A tryptophan in a loop just ahead of a helix was the most distinctive residue of the site on this target, a GGDEF domain-containing protein from Pseudomonas. The binder was a 63-residue helical minibinder. All structures and binding outcomes here were computed, not measured.

Target: DPLTQLWNRAGFDALHRHELELAQANEQNAGIIYSDIDHFKRINDTYGHKAGDTVLREAASRLRAALRPEDLLARFGGEEFVALVRVRDHLELSVVANRIRELMEATPIDCAGTPVTMTISAGCTLARHAEELERSLARADAAFYEAKRGGRNRVVSA

Starting binder: MTEPEKEALKLFEEALKSNTKEAYDKLIKYLLSHPDASEKFFENPEFVDKFYILYRKFQRENQ

Predicted complex (target, then binder):
Amino acid sequence: DPLTQLWNRAGFDALHRHELELAQANEQNAGIIYSDIDHFKRINDTYGHKAGDTVLREAASRLRAALRPEDLLARFGGEEFVALVRVRDHLELSVVANRIRELMEATPIDCAGTPVTMTISAGCTLARHAEELERSLARADAAFYEAKRGGRNRVVSA
Amino acid sequence: MTEPEKEALKLFEEALKSNTKEAYDKLIKYLLSHPDASEKFFENPEFVDKFYILYRKFQRENQ
């Protein structure tokens, strides 16, 4: 992704398969975190598309800083970000996802001297044994939708 | 192949041959900056398998 220097969908899908195979070989768990910037259209409408691009870059930077080098991070499009993280169980996955949420809202983003506050909503789920990526993504996406319906700026686990 | 696809393969071959972080970083920067080239690159399973070895070595150890 030229704007954020994150993987796109194609890179995520290709690397995800190898990461899951490695996790299975080591009897480890992997979790998916599907997140979206709350009210991103409003940020663009209020502050302009240059500010929106700055928000996207900063969101990507905060996500990368919150994750380990071995965790997989991608921008799927627009304001959607997807991560594959190594975790012991669903509780640890929730902790990681909520840490990301907290980091997103903690510090306003400097958009050419104007502070812009942003938050994210996220859904997270463990990748199940022998489960295809599309099913794991769909479950995380459904949980993200519940987070959005529940008032945004929150994480839902599925 | 398009010119970006040829450049991605050239950078890939250089990274495989040299096995250095510098060559890997050039390849990564190019793939991340050229979506069409990266999409085509990742469609080839042999490329993905070899790329993952470099990725595991340099990306997972980059901290």
């Amino acid at each position: 992704d030229p704007l954020t220097q994150l993987w796109n969908r194609a890179g995520f899908d290709a690397l995800h398969r190898h990461e899951l195979e490695l996790a299975q070989a080591n009897e480890q768990n992997a979790g998916i975190i599907y997140s979206d910037i709350d009210h991103f259209k409003r940020i663009n409408d209020t502050y302009g598309h240059k500010a929106g691009d700055t928000v996207l870059r900063e969101a990507a930077s905060r996500l990368r800083a919150a994750l380990r080098p071995e965790d997989l991070l991608a921008r799927f499009g627009g304001e959607e970000f997807v991560a594959l993280v190594r975790v012991r169980d669903h509780l640890e996955l929730s902790v990681v996802a909520n840490r990301i949420r907290e980091l997103m809202e903690a510090t306003p983003i400097d958009c050419a001297g104007t502070p812009v506050t942003m938050t994210i909503s996220a859904g997270c789920t463990l990748a199940r044994h022998a489960e295809e990526l599309e099913r794991s993504l769909a479950r995380a996406d459904a949980a993200f939708y519940e987070a959005k319906r529940g008032g945004r700026n929150r994480v839902v686990s599925a | 192949m398009t010119e970006p696809e040829k450049e991605a393969l050239k950078l890939f071959e250089e990274a495989l041959k040299s096995n250095t972080k510098e060559a890997y970083d050039k390849l990564i920067k190019y793939l991340l900056s050229h979506p069409d080239a990266s999409e085509k690159f990742f469609e080839n399973p042999e490329f993905v398998d070899k790329f993952y070895i470099l990725y595991r070595k340099f990306q997972r150890e980059n901290q």

Each step altered the current lead, initially the starting design. Substitutions always refer to the binder, and the residues they contact belong to the target.

## Step 1: N62S

N62, in the binder's tail, had no persistent target contact. Benchmarked against the current lead, N62S ranked about equally for predicted binding and was not kept. Serine found no partner either.

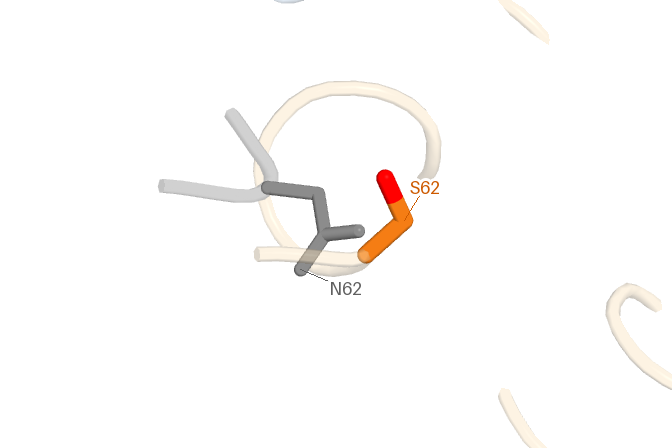
N62S, with no target residue near enough to draw; close-ups show old side chains gray, new ones orange and target residues blue. Dashes in these pictures mark polar contacts in a single prediction; the text counts only contacts that most of the models share.

## Step 2: Y52R

Y52, on binder helix 4, lay against H18 and E19 and hydrogen-bonded to E19. In the Y52R variant, predicted recognition of the target was far poorer. The complex could not be modelled confidently. Arginine might pair with a glutamate, but apparently could not replace the ring's packing.

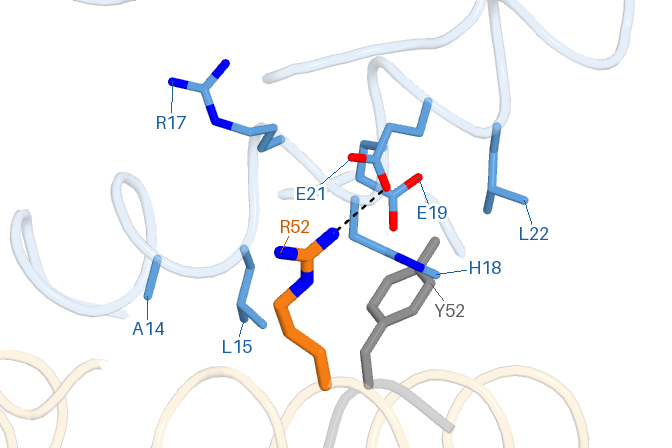
Y52R, with target residues including H18 and E19.

## Step 3: E39P

E39, on helix 3, rested against A10. After E39P, the binder was expected to bind far more loosely. No reliable placement emerged, perhaps because proline, lacking an amide hydrogen, disturbed the helix.

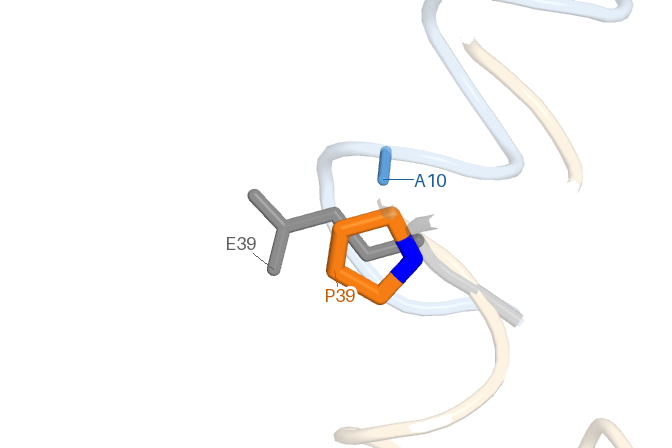
E39P beside target A10.

## Step 4: I28Y, V48L, F51H, R56N

Binder I28 contacted W7, V48 met A14, F51 spanned W7 and L15, and R56 grazed L22. With all four replaced, the modelled hold was far looser. The binding geometry became uncertain, and no single substitution could be blamed.

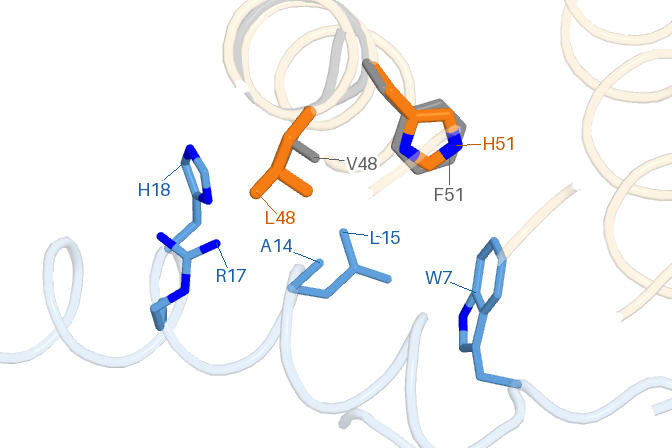
V48L and F51H laid onto the earlier pose, near target W7, A14, L15 and H18.

## Step 5: F51H

Here F51, the helix 4 contact with W7 and L15, changed alone. With F51H applied, predicted binding was reduced. Histidine kept L15 but lost W7; binder Y52 picked up L15, while S38 lost its hydrogen bond to N8. The smaller, polar ring probably suited this hydrophobic patch less well.

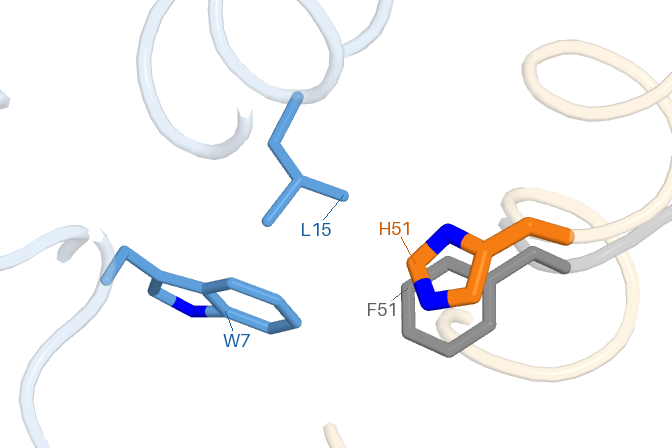
F51H with target W7 and L15.

## Step 6: L31N

L31, on helix 2, only brushed W7. Against the current lead, L31N ranked far lower for predicted binding. It gave no trustworthy complex. So light a contact hardly explains that; the leucine may have supported the binder's own core.

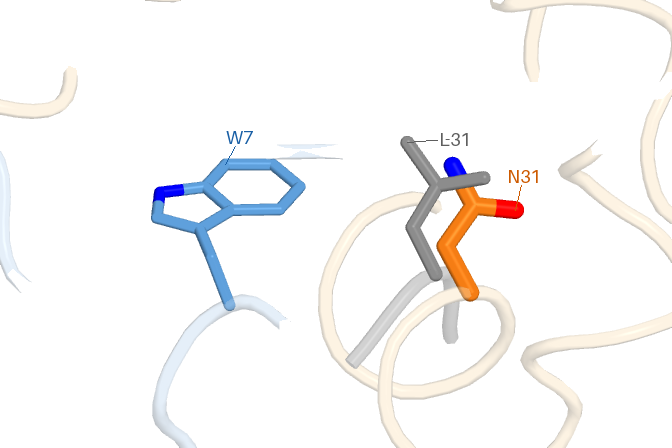
L31N near target W7.

## Step 7: L32A

L32, on helix 2, covered Q5, L6 and W7 and made a main-chain hydrogen bond with D1. In the L32A variant, modelled recognition was poorer. Alanine retained only Q5, although binder Y55 now reached W7. Bulk here probably helped seat the backbone against the target's loop.

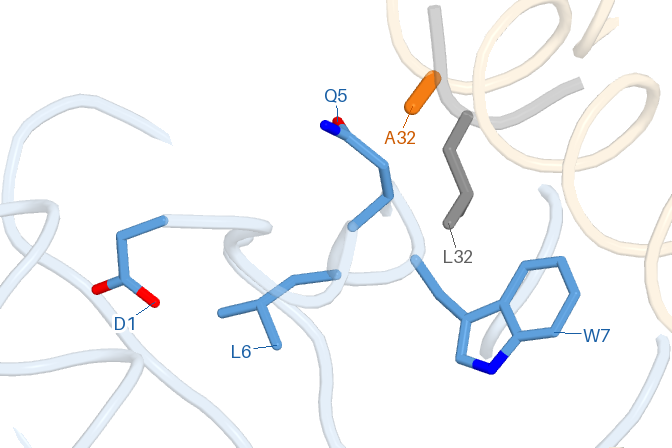
L32A with target D1, Q5, L6 and W7.

## Step 8: S33Q

Neighbouring S33 skimmed P2 and Q5. After S33Q, the binder was predicted to bind much as before, and the lead stood. Glutamine's extra length brought no firmer contact.

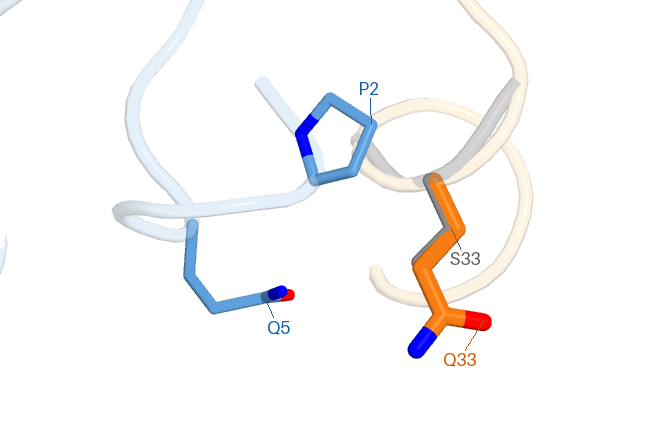
S33Q near target P2 and Q5.

## Step 9: P35S, E39L, F42H, R56N

On helix 3, P35 met P2, E39 met A10, and F42 covered W7, A10, G11 and A14; R56, on helix 4, grazed L22. The computed hold of this variant was far looser. Its position on the target was unresolved. A polar ring at 42 is one suspect, but was not tested alone.

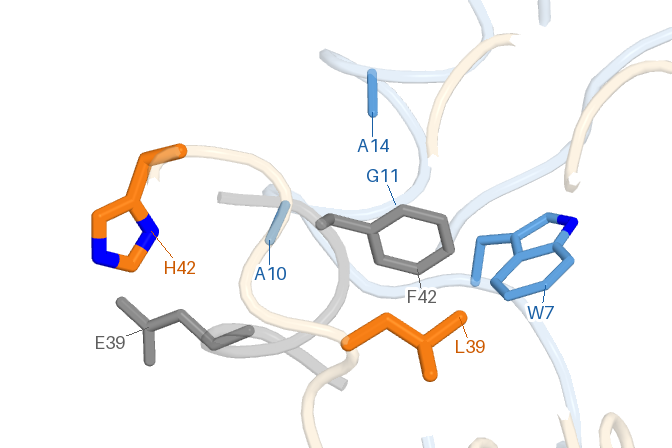
F42H and E39L laid onto the earlier pose, with target W7, A10, G11 and A14.

## Step 10: F51W

This substitution enlarged binder F51, which lay against W7 and L15. With F51W applied, predicted binding was greatly reduced. No convincing complex formed in the model. Taken with histidine, this suggested a snug, apolar space sized for phenylalanine.

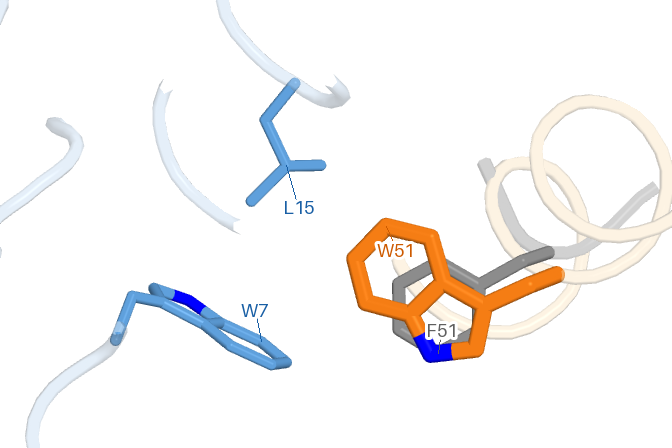
F51W with target W7 and L15.

## Step 11: I28F, E39D, F42Y, V48T

Binder I28 touched W7, E39 touched A10, V48 touched A14, and F42 stretched from W7 to A14. Compared with the current lead, the variant ranked lower for predicted binding.

F28 and T48 kept their partners, D39 traded A10 for a hydrogen bond to N8, and Y42 lost W7. Binder L32 lost both W7 and its bond to D1. New packing by Y55 on W7 and R60 on E19 apparently did not compensate.

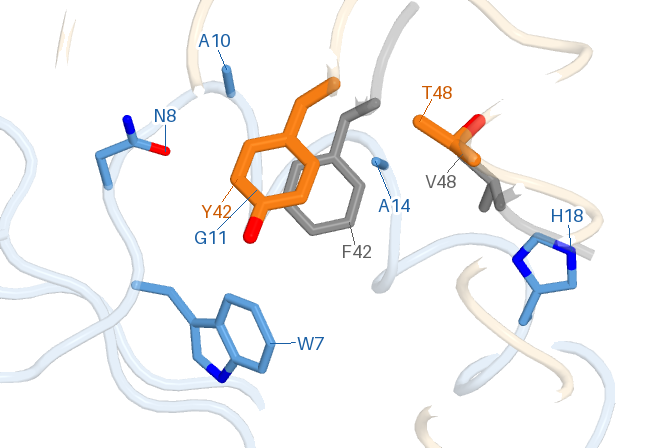
F42Y and V48T, with target residues including W7, G11 and A14.

## Step 12: L32M, E39S, F42A, Q63Y

Binder L32 held the loop around W7, E39 met A10, F42 covered W7 and the adjoining helix, and Q63 touched P69. In this variant, predicted recognition was far poorer. The docking was unreliable. Removing the ring at 42 plausibly left a cavity, though the other changes may have contributed.

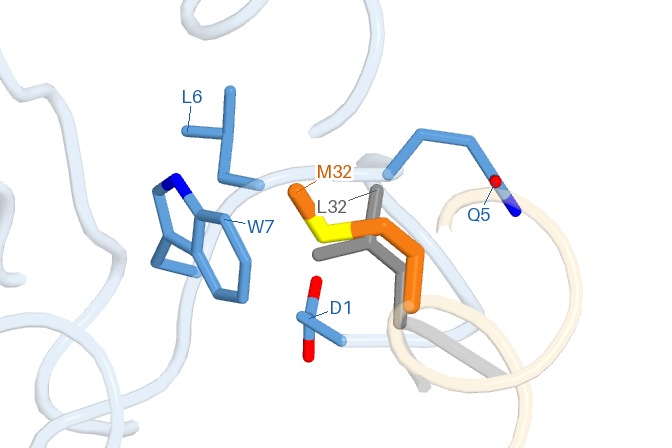
L32M with target D1, Q5, L6 and W7.

## Step 13: Y55F

Y55, on helix 4, leaned on L15. After Y55F, the binder was expected to bind tighter, and this became the current lead.

The ring now lay against E70 and L72, although binder S38 lost its bond to N8 and R60 its salt bridge with E19. Without a hydroxyl to desolvate, it may have settled more easily beside the leucine.

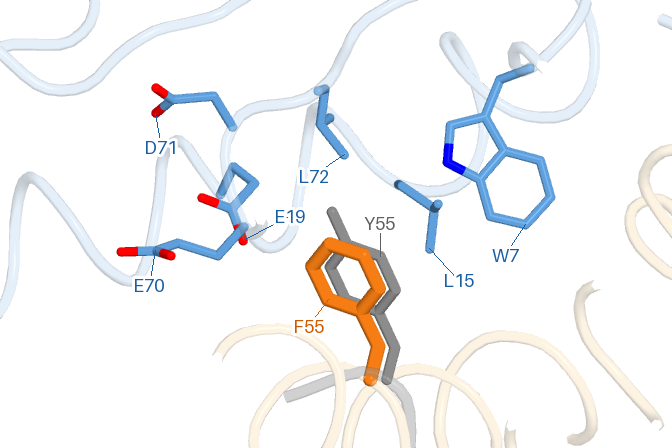
Y55F, with target residues including L15, E70 and L72.

## Step 14: Q59K

Q59, late in helix 4, hydrogen-bonded to the backbone of P69. With Q59K, the modelled hold was looser.

Lysine made a salt bridge with E19, packed against P69 and E70, and bonded to the E70 backbone. However, binder L32 lost L6, S33 lost a hydrogen bond to Q5, and F55 shifted from E70 to L15. The new charge pair may have come at the expense of fit at the far end.

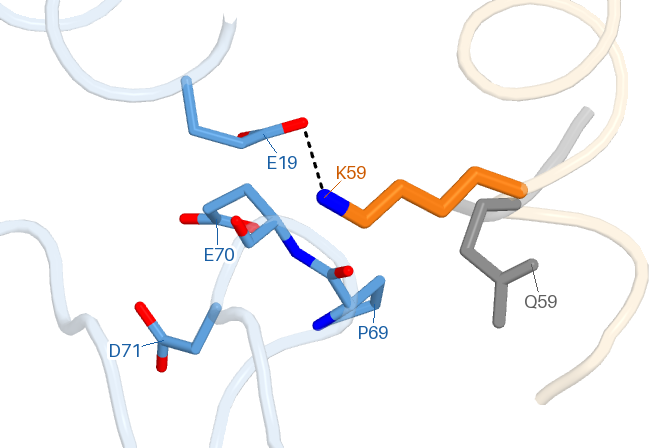
Q59K with target E19, P69, E70 and D71.

## Step 15: S38Q

In the current lead, S38 on helix 3 scarcely reached N8. With S38Q applied, predicted binding was enhanced, and the substitution joined Y55F in the lead.

Glutamine packed against W7 and N8 and hydrogen-bonded to the backbones of N8 and G11. Binder P35 gained a backbone bond to N8, and F42 reached L15. The longer side chain probably bridged a gap to main-chain groups that glycine leaves accessible.

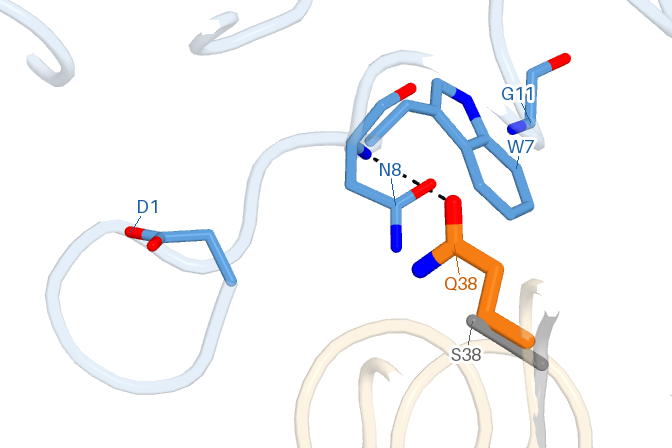
S38Q with target D1, W7, N8 and G11.

## Step 16: L32F

Binder L32 still covered Q5, L6 and W7 and bonded to D1. Benchmarked against the current lead, L32F ranked about equally for predicted binding and was not adopted. Phenylalanine preserved these contacts, and binder L31 now packed on W7. Either large hydrophobe seemed adequate.

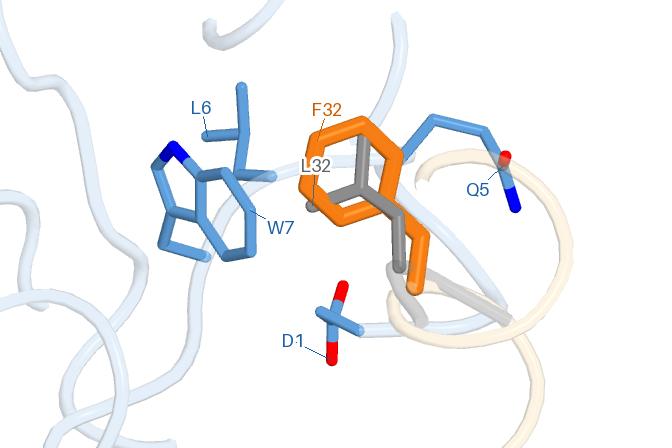
L32F with target D1, Q5, L6 and W7.

## Step 17: L32H, P35K, Y52H, R56S

Binder L32 gripped the W7 loop, P35 contacted P2 and N8, Y52 engaged H18 and E19, and R56 now rested on L22. In this variant, computed recognition was far poorer.

H32 kept the loop contacts and added a bond to the Q5 backbone, while L31 gained W7. But K35 only grazed N8, H52 lost E19, S56 lost L22, and F55 left E70. These scattered losses probably added up.

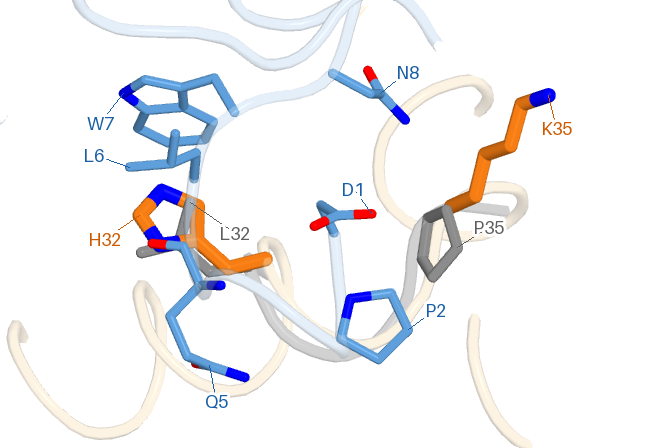
L32H and P35K, with target residues including P2, Q5, W7 and N8.

## Step 18: I28V, L32F, S33D, K40A

Binder I28 touched W7, L32 held the same loop, S33 hydrogen-bonded to Q5, and K40 had no lasting target contact. After these substitutions, the binder was predicted to bind tighter, and all four were kept.

Each position retained its contacts, and A40 still had none. Binder L31 gained W7, but it had also done so with L32F alone, without benefit, so the contacts do not explain the gain.

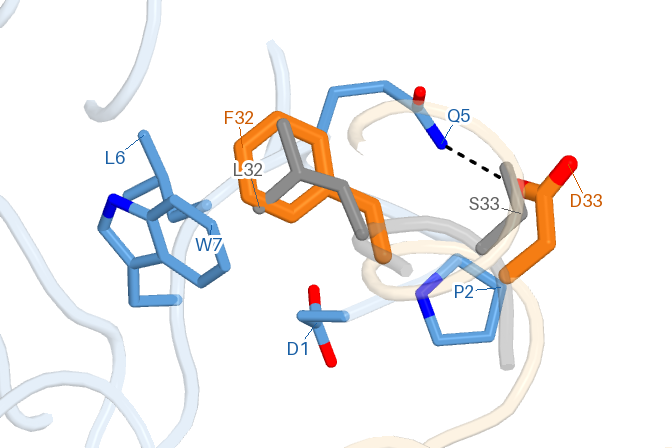
L32F and S33D with target D1, P2, Q5, L6 and W7.

## What the target wants

The best design combined I28V, L32F, S33D, S38Q, K40A and Y55F. It ranked far above the start for predicted binding, with a confidently modelled interface.

Final binder: MTEPEKEALKLFEEALKSNTKEAYDKLVKYLFDHPDAQEAFFENPEFVDKFYILFRKFQRENQ

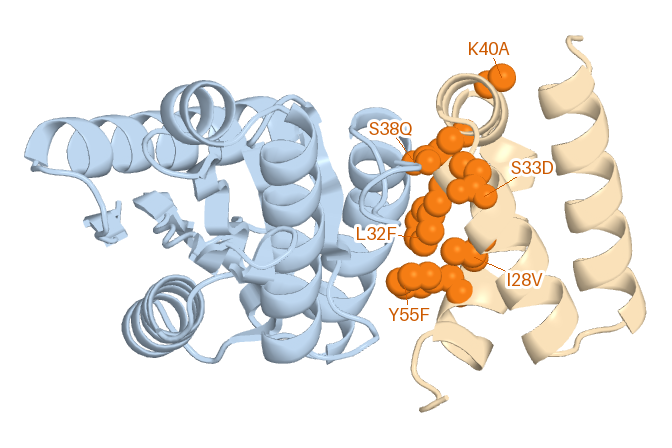
The final complex, target pale blue and binder pale orange, with side chains that differ from the start as orange spheres.

The predictions favor a hydrophobic enclosure for target W7, built from binder positions 28, 31, 32, 42 and 51. They prefer leucine at 31, leucine or phenylalanine at 32, and phenylalanine at 51. Phenylalanine also appears suited to 42, although that position was never varied alone. Flanking this patch, they favor glutamine at 38 for the backbones of N8 and G11, tyrosine at 52 for H18 and E19, and phenylalanine at 55 for L15 and L72.

They argue against shrinking 32, polar residues at 31 or 51, tryptophan at 51, proline at 39, and positive charges at 52 or 59, even with target E19 close by.